Minibinder variants against the BAR domain of human ACAP1

The target was the BAR domain of human Arf-GAP with coiled-coil, ANK repeat and PH domain-containing protein 1 (ACAP1).

Target sequence: MTVKLDFEECLKDSPRFRASIELVEAEVSELETRLEKLLKLGTGLLESGRHYLAASRAFVVGICDLARLGPPEPMMAECLEKFTVSLNHKLDSHAELLDATQHTLQQQIQTLVKEGLRGFREARRDFWRGAESLEAALTHNAEVPRRRAQEAEEAGAALRTARAGYRGRALDYALQINVIEDKRKFDIMEFVLRLVEAQATHFQQGHEELSRLSQYRKELGAQLHQ

Starting minibinder, 69 residues: MYDELADRLIRRLRRIISAARSDEELNRIYEKEKNALVDAYEEAERLGNPEAMAAVIRVAGALIALISS

The predicted pose of the binder on its target:
């Protein structure tokens, strides 16, 4: 949030405080829209990734099927076994990356949208309902004739009650604005960090898998080029 | 001086809030202290005491900062 709430203006119910609230509300609405778009992009990313995995596993099966032509050949059998085992281990690592990505979107982004904004939405509703009640009490108090002493006292008491309630709801709303400011920063940074860590784990596993084949790749390449 | 009273109240709030063991206890603390601060502000306003009003504003800001951290 770029807008600082002034607690003096909050307790006074000034036009300046109400303008600040509307600016904050616009910023939270934009945050919500961008988080929802990110979740939609994430769904598309995961769908494409799982399609790639399915196609890749079918491709590996196709490679294995080449080994089943004719009588067993030890050099071909060794080659196809080593490379398809390695390819399947790589695909398993990729599936783990997609699972980690899905989990991270759910824990950090989906939870923020569905649960993290709930308190803000409730406090916003209660705040503006309190503002309406206060306005009604102000209007009624101004309309009661002074010579009707009991009605004037009752209208004054109702106004004091409405104002105290509004001030409490204003503080509730200020609290929820602070909660969203802190939660937004933490949850987005944690989301990006977890994505990067999942990527790093995936690439480290891939490197280790190819390193286990390093000598065999060299030996086979030499044999094929003789 | 109201500044010293505000400082003492903020230190008390910090201790009480840091000792809270559940979200339910934290919510009870917030609701109790919020209502007391609204009442204190309205009493200071009624008496025309701007130093007391300023002190309540400081404590209210601290309450919200502590609860939301």
């Amino acid at each position: 949030m770029t807008v600082k709430l002034d607690f003096e203006e909050c307790l006074k119910d000034s036009p300046r405080f109400r303008a600040s609230i509307e600016l904050v509300e616009a910023e939270v609405s934009e945050l919500e829209t961008r988080l929802e778009k990110l979740l939609k992009l994430g769904t598309g990313l995961l769908e494409s990734g799982r399609h790639y995995l399915a196609a890749s596993r079918a491709f590996v099966v196709g490679i294995c099927d080449l080994a089943r032509l004719g009588p067993p050949e030890p050099m071909m059998a060794e080659c196809l076994e080593k490379f398809t085992v390695s390819l399947n281990h790589k695909l398993d690592s990729h599936a783990e990356l997609l699972d980690a990505t899905q989990h991270t979107l759910q824990q950090q982004i989906q939870t923020l949208v569905k649960e993290g904004l709930r308190g803000f939405r409730e406090a916003r509703r209660d705040f503006w309902r309190g503002a309406e009640s206060l306005e009604a009490a102000l209007t009624h108090n101004a309309e009661v004739p002074r010579r009707r002493a009991q009605e004037a006292e009752e209208a004054g008491a109702a106004l004091r009650t409405a104002r105290a309630g509004y001030r409490g709801r204003a503080l509730d709303y200020a609290l929820q604005i602070n909660v969203i400011e802190d939660k937004r920063k933490f949850d987005i940074m944690e989301f990006v960090l977890r994505l990067v860590e999942a990527q790093a784990t995936h690439f480290q596993q891939g490197h280790e898998e190819l390193s286990r084949l390093s000598q065999y790749r060299k030996e086979l390449g030499a044999q094929l080029h003789q | 001086m109201y500044d010293e009273l505000a400082d003492r109240l903020i230190r008390r709030l910090r201790r009480i809030i840091s000792a809270a063991r559940s979200d339910e206890e934290l919510n009870r603390i917030y609701e109790k202290e919020k209502n007391a601060l609204v009442d204190a502000y309205e009493e200071a306003e009624r008496l025309g005491n701007p130093e007391a009003m300023a002190a309540v504003i400081r404590v209210a800001g601290a309450l919200i900062a502590l609860i939301s951290s």

The site spanned two helical stretches of the target, Phe7 to Lys12 and Arg160 to Asp182. It offered nonpolar surface at Phe7, Leu11, Leu171, Ala174 and Leu175, along with charges that included Arg167 and Asp172. The binder met it with helix 2, through positions between 30 and 45, and helix 3, through positions from 57 onward. All structures and binding effects described here were computed, and none was observed experimentally. Each variant was built on and compared with the best design so far, called the incumbent.

1. The binder was modified by tyrosine 30 to histidine and isoleucine 67 to valine, and its predicted affinity fell. Tyr30 had hydrogen-bonded to the target's Asp172 side chain and to the backbone of Leu171 and Asp172, and both original residues had rested against target Leu175. The variant could not be placed reliably. Two smaller side chains may have left Leu175 poorly covered, but their effects could not be separated.

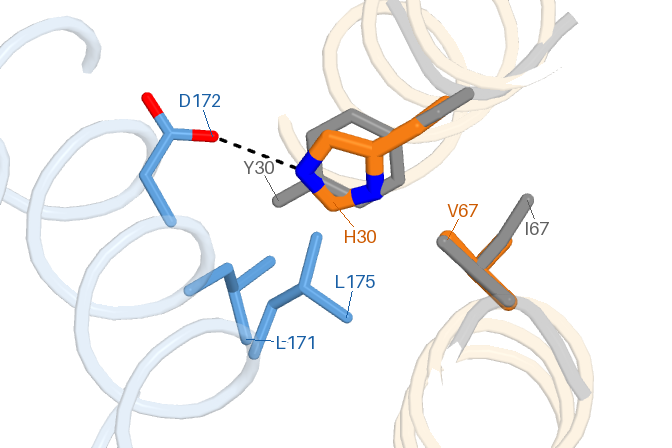
Tyrosine 30 to histidine and isoleucine 67 to valine, with old side chains in gray, new ones in orange and target Leu171, Asp172 and Leu175 in blue. The close-ups each come from a single predicted structure, whose polar contacts are dashed; the description keeps to bonds found in a majority of the models.

2. Once tyrosine 30 to isoleucine and serine 68 to leucine were introduced, the binder was predicted to grip far more loosely than the incumbent. Ser68 had only grazed target Leu175, Asn178, Val179 and Asp182, and no dependable arrangement emerged for the variant. Isoleucine lacks the ring and hydroxyl of Tyr30, a plausible cost, although added bulk at 68 could also have contributed.

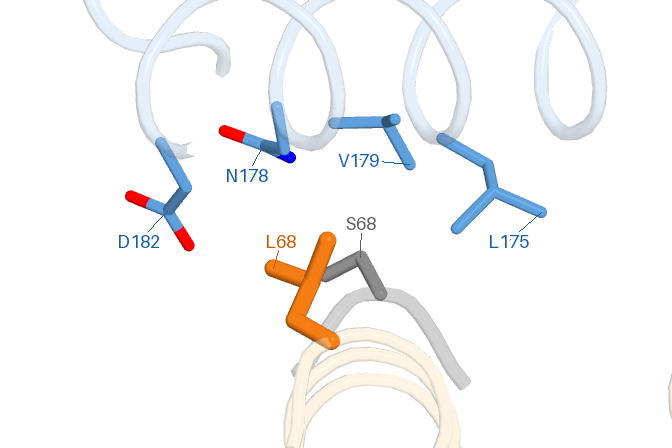
Serine 68 to leucine, with target Leu175, Asn178, Val179 and Asp182.

3. The variant carrying alanine 65 to aspartate roughly matched the incumbent in predicted binding and was not kept. Ala65, on helix 3, had no consistent contact, and the aspartate only brushed target Asn178. The position seemed peripheral enough to accept a charge.

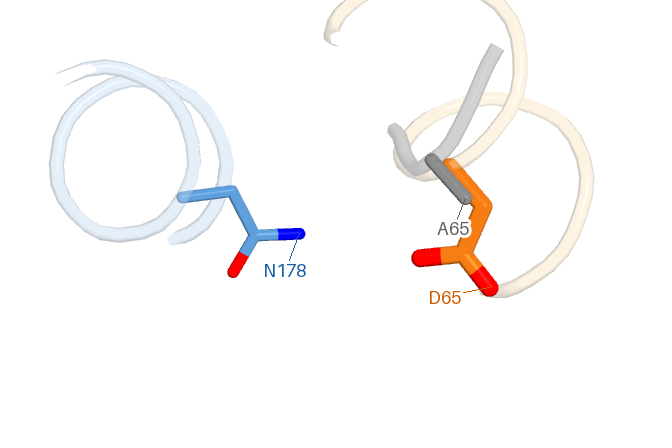
Alanine 65 to aspartate, with target Asn178.

4. With valine 38 to glutamate, computed affinity fell steeply. Val38, on helix 2, had sat against target Ala164 and Arg167, whereas the variant's placement was uncertain. Although glutamate can pair with arginine, this spot probably suited a compact nonpolar group better than a longer side chain whose charge is costly to bury.

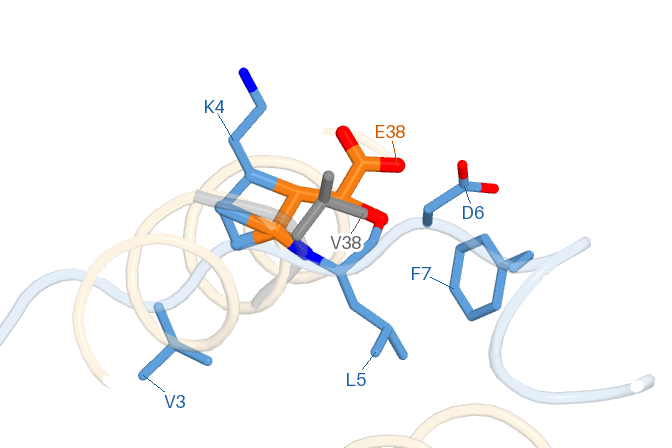
Valine 38 to glutamate, with the old binder overlaid on the new pose and target Val3, Lys4, Leu5, Asp6 and Phe7 drawn.

5. After isoleucine 57 to valine and isoleucine 64 to valine, the binder was expected to hold about as tightly as the incumbent, which stayed in place. Val57 kept the contact with target Glu8 and added Phe7, while Val64 kept target Phe7 and Leu175 but lost Ala174. Both helix 3 positions remained nonpolar and branched, which may have made the trimming tolerable.

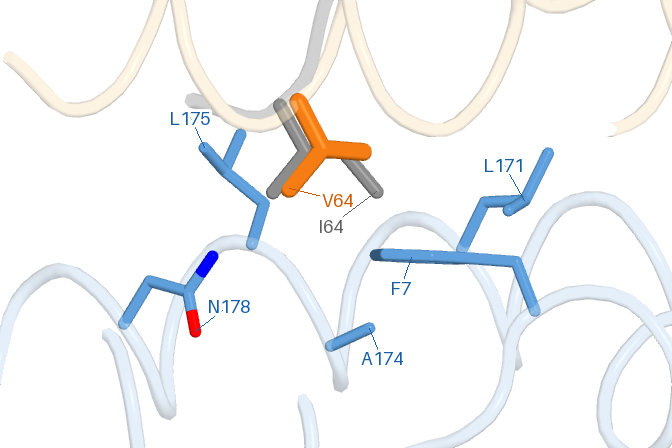
Isoleucine 64 to valine, with target Phe7, Leu171, Ala174, Leu175 and Asn178.

6. The variant with glutamate 42 to aspartate and isoleucine 64 to valine underperformed the incumbent in modelled binding. The shorter Asp42 preserved the salt bridge to target Arg167 but lost the packing and backbone hydrogen bond with Ala164. Val64 again lost target Ala174, and binder Arg46 came near the like charge of target Arg160. Any of these changes could have contributed.

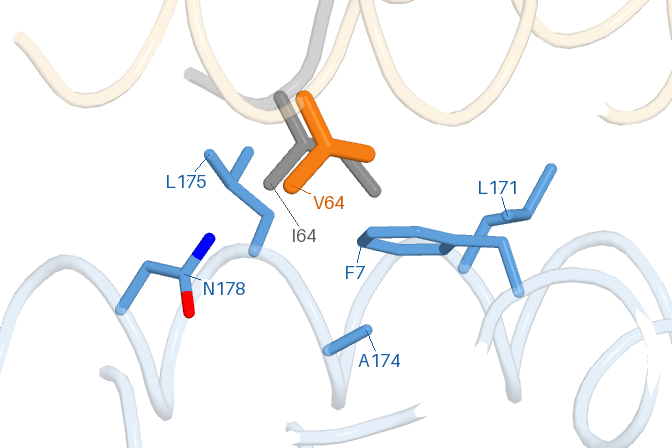
Isoleucine 64 to valine, beside target Phe7, Leu171, Ala174, Leu175 and Asn178.

7. The binder received isoleucine 57 to tyrosine and serine 68 to arginine, and its predicted affinity dropped sharply. Ile57 had leaned on target Glu8, and Ser68 had lain at the margin near target Asn178. Larger side chains might have crowded helix 3 off the surface, but there was no trustworthy bound model in which to check this.

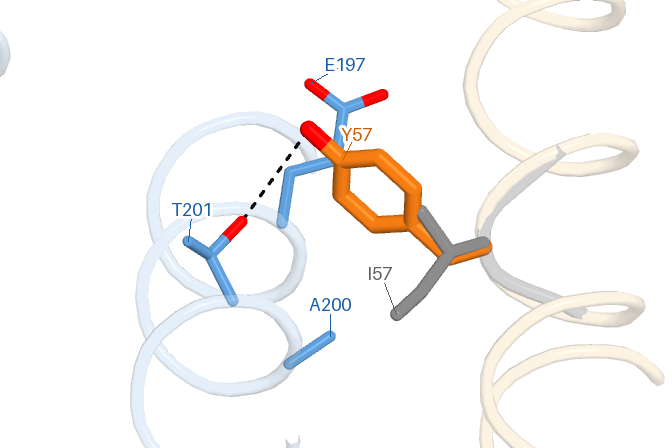
Isoleucine 57 to tyrosine, with the old binder overlaid on the new pose and target Glu197, Ala200 and Thr201 drawn.

8. Once tyrosine 30 to tryptophan was made, the binder was predicted to grip more tightly than the incumbent. Trp30 retained a hydrogen bond to target Asp172 and packing against Leu175. It gave up the backbone hydrogen bonds and packed against target Leu171 instead of Asp172. The broad indole probably covered the two leucines better while its NH still served the carboxylate. This variant became the incumbent.

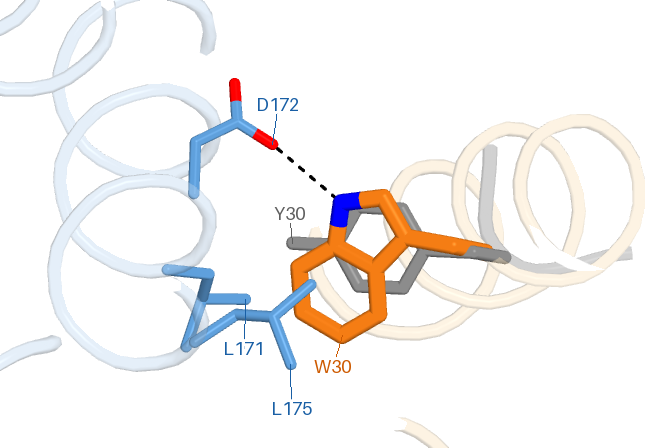
Tyrosine 30 to tryptophan, with target Leu171, Asp172 and Leu175.

9. Carrying glutamate 42 to aspartate, the binder about equalled the new incumbent in computed binding, and Glu42 was retained. The salt bridge to target Arg167 survived, but packing against Ala164 and Arg167 and the hydrogen bond to Ala164 did not. Binder Arg46 again approached target Arg160. In this background, glutamate's extra reach appeared dispensable.

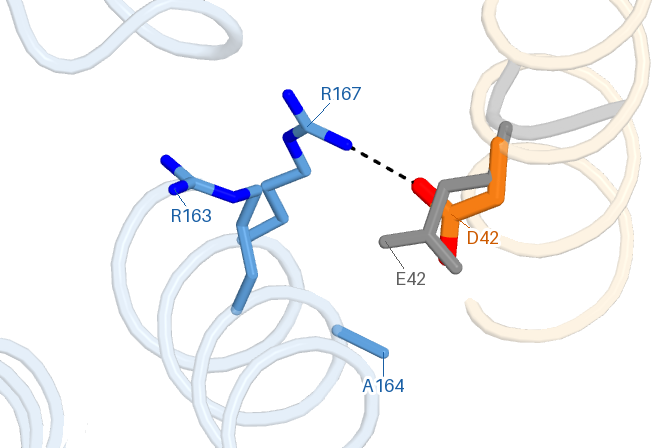
Glutamate 42 to aspartate, with target Arg163, Ala164 and Arg167.

10. The Trp30 binder was modified by isoleucine 57 to valine and isoleucine 64 to valine, and its predicted affinity rose. Position 57 met target Phe7 and Glu8 both before and after, while position 64 kept Phe7, Leu175 and Asn178 and lost Ala174. These contacts did not explain the gain. The same pair had been neutral in variant 5, suggesting that its value depended on the residue at 30. Both valines were carried forward.

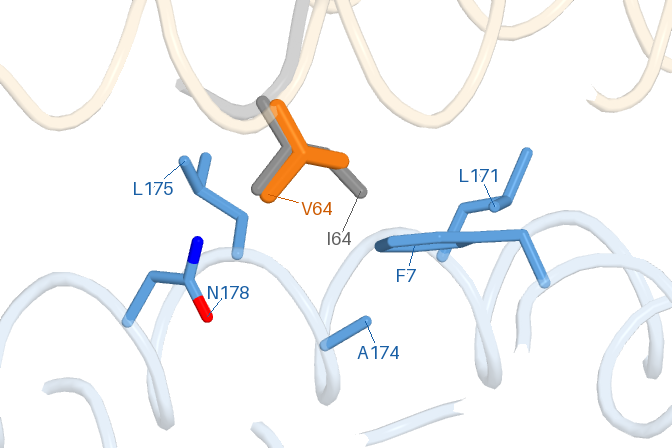
Isoleucine 64 to valine, among target Phe7, Leu171, Ala174, Leu175 and Asn178.

11. After isoleucine 67 to phenylalanine, the expected grip was about that of the incumbent, and the replacement was set aside. The ring lay against target Leu175 as isoleucine had, while binder Val64 lost its contact with that leucine. The extra bulk reached no new partner.

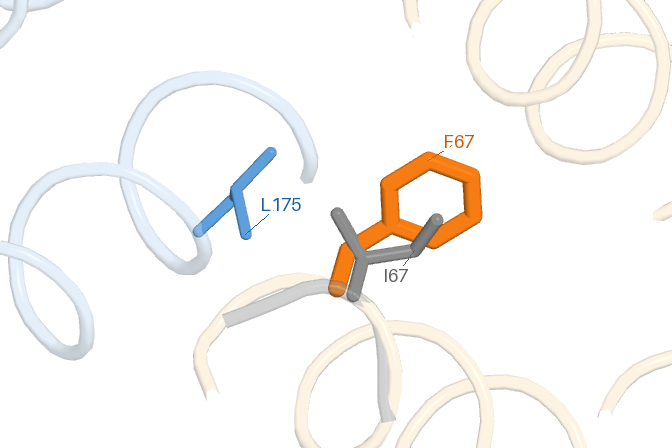
Isoleucine 67 to phenylalanine, with target Leu175.

12. The variant bearing glutamate 42 to serine and alanine 65 to aspartate was about level with the incumbent in predicted binding and was not adopted. Ser42 hydrogen-bonded to target Arg167 in place of glutamate's salt bridge, packing and bond to Ala164. Asp65 gained a hydrogen bond to target Asn178, against which binder Ser68 no longer packed. These changes may have offset one another, or each may have mattered little.

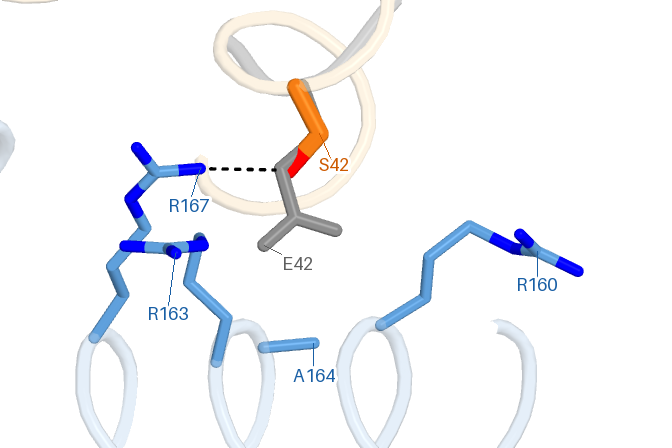
Glutamate 42 to serine, with target Arg160, Arg163, Ala164 and Arg167.

13. With alanine 60 to leucine, modelled affinity held steady, and the incumbent stood. Leu60 reached from helix 3 to target Leu171, which alanine had scarcely met. On helix 2, however, Lys34 lost packing with target Asp172, and Val38 and Glu42 respectively lost packing and a hydrogen bond with target Ala164. One helix seemed to gain at the other's expense.

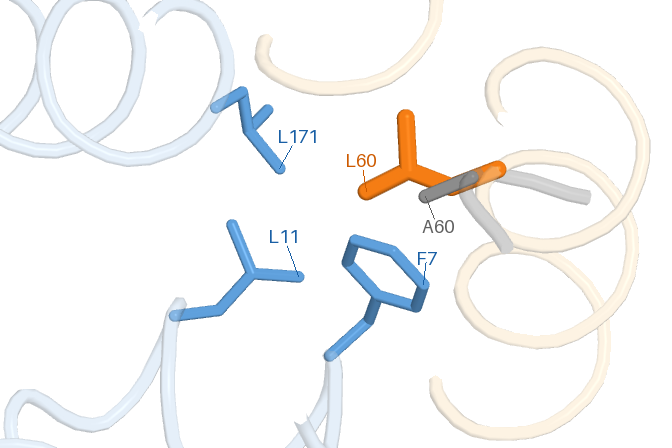
Alanine 60 to leucine, with target Phe7, Leu11 and Leu171.

14. Once tyrosine 41 to tryptophan and valine 64 to methionine were made, the binder was predicted to hold more loosely than the incumbent. Trp41 added target Lys12 to the existing Leu11 and Arg167 contacts, and Met64 added target Ala174. Meanwhile, binder Glu42 stopped packing against Arg167, and binder Ser68 against target Asn178. The larger residues may have disturbed the fit, though neither was tested alone.

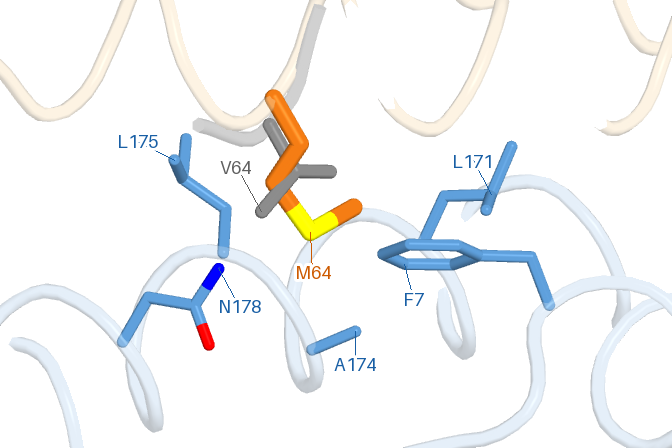
Valine 64 to methionine, with target Phe7, Leu171, Ala174, Leu175 and Asn178.

15. The variant carrying glutamate 42 to tyrosine and valine 57 to tyrosine fell far short of the incumbent in computed binding. Glu42 had engaged target Ala164 and Arg167, and Val57 target Phe7 and Glu8, but the new complex was too uncertain to assign contacts. Tyr57 had also appeared in variant 7, which cast suspicion on bulk there without isolating it.

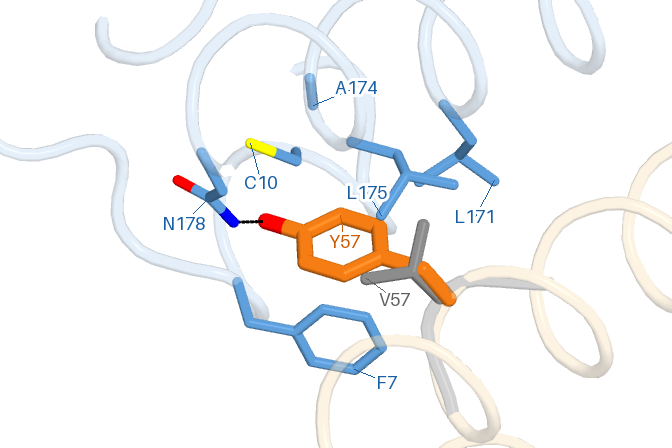
Valine 57 to tyrosine, with the old binder overlaid on the new pose and target Phe7, Cys10, Leu171, Ala174, Leu175 and Asn178 drawn.

16. The binder was modified by valine 64 to phenylalanine, and its predicted affinity fell greatly. Phe64 kept target Phe7, Leu175 and Asn178 and added Leu171 and Ala174, while binder Ser68 lost its packing against Asn178. Touching more residues did not mean a better fit. The rigid ring was probably too large for helix 3 to settle well.

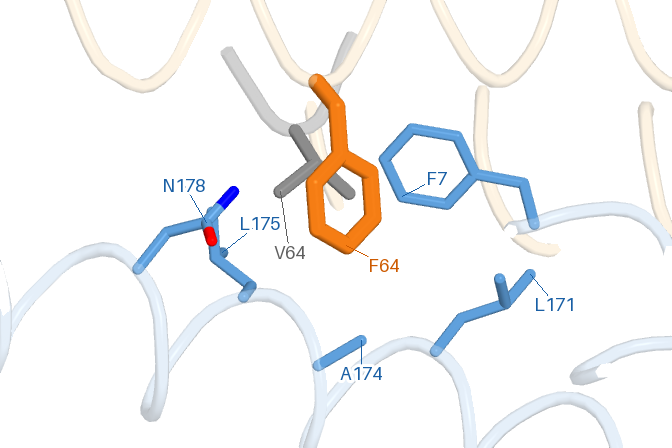
Valine 64 to phenylalanine, with target Phe7, Leu171, Ala174, Leu175 and Asn178.

17. After alanine 65 to glutamate and isoleucine 67 to alanine, the binder was expected to grip about as tightly as the incumbent, and the pair was not kept. Glu65 just reached target Asn178, Ala67 retained only a glancing contact with target Leu175, and binder Val64 exchanged Leu175 for Ala174. A large side chain at 67 appeared unnecessary.

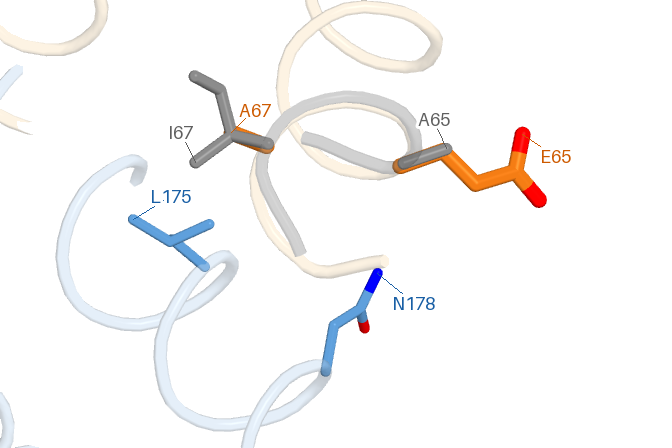
Isoleucine 67 to alanine and alanine 65 to glutamate, with target Leu175 and Asn178.

18. The variant with valine 57 to alanine and isoleucine 67 to alanine outperformed the incumbent in predicted binding and replaced it. Ala57 still lay against target Phe7 and Glu8, while Ala67 largely released Leu175. Binder Val64 gained target Ala174 and lost Leu175 and Asn178. Smaller side chains may have let helix 3 seat more comfortably, though the contacts alone did not show why. Variant 17 hinted that Ala57 mattered, but its additional replacement at 65 prevented a clean attribution.

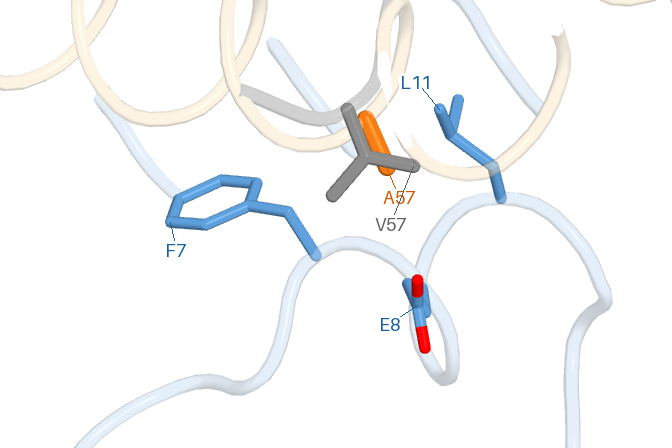
Valine 57 to alanine, with target Phe7, Glu8 and Leu11.

19. The binder received lysine 34 to arginine and alanine 65 to glutamate, and its computed affinity dropped steeply. Lys34 had lain along target Gly168, Leu171 and Asp172, forming a salt bridge with the last, while Ala65 had skimmed target Asn178. No reliable binding mode was found. Since Glu65 had been tolerated in variant 17, a poor fit of arginine's wider head group was the likelier, though unproven, cause.

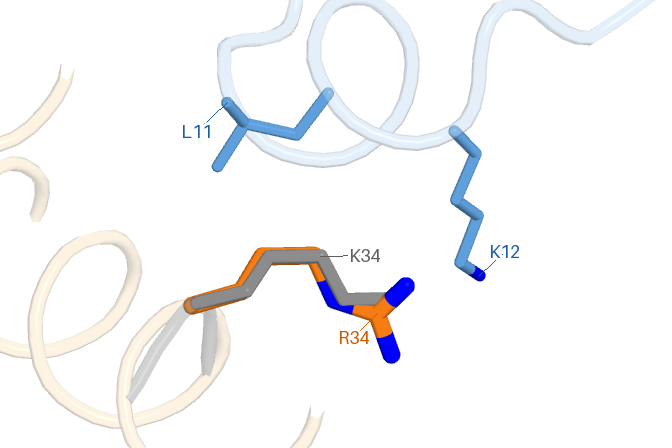
Lysine 34 to arginine, with the old binder overlaid on the new pose and target Leu11 and Lys12 drawn.

The best design overall was variant 18, which carried tyrosine 30 to tryptophan, isoleucine 57 to alanine, isoleucine 64 to valine and isoleucine 67 to alanine. It ranked far above the start in predicted binding, and its interface was modelled with confidence.

Final sequence: MYDELADRLIRRLRRIISAARSDEELNRIWEKEKNALVDAYEEAERLGNPEAMAAVARVAGALVALASS

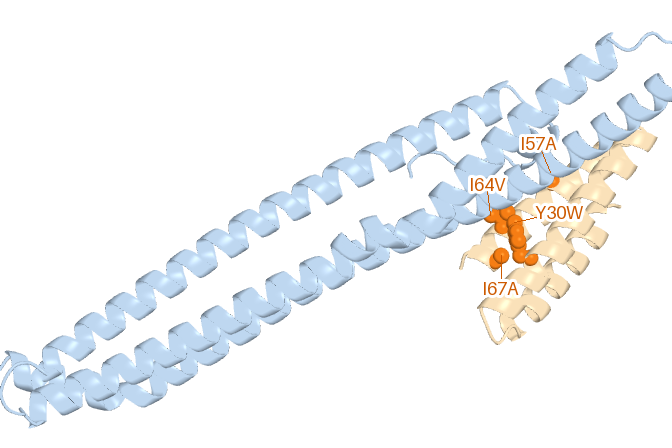
The whole final complex, with the target in pale blue, the binder in pale orange and side chains differing from the start as orange spheres.

On binder helix 2, the predictions favored tryptophan at 30, able to cover target Leu171 and Leu175 while hydrogen-bonding to Asp172. They also supported keeping lysine at 34 for target Asp172 and a compact nonpolar residue at 38 for target Ala164 and Arg167. Binder Tyr41 lay against target Leu11 and Arg167, and Glu42 and Glu45 formed salt bridges with that arginine. Position 42 accepted smaller polar residues in some backgrounds, and 45 was never varied.

On binder helix 3, the predictions favored a combination of small nonpolar residues: alanine at 57 against target Phe7 and Glu8, valine at 64 against Phe7 and Ala174, and alanine at 67. Enlarging 60 or 67, or placing an acid at 65, brought no predicted benefit. The clearest things to avoid were glutamate at 38 and phenylalanine at 64, each tested alone. Paired replacements also argued, less firmly, against smaller residues at 30, arginine at 34, methionine at 64 and added bulk at 41, 42, 57 or 68.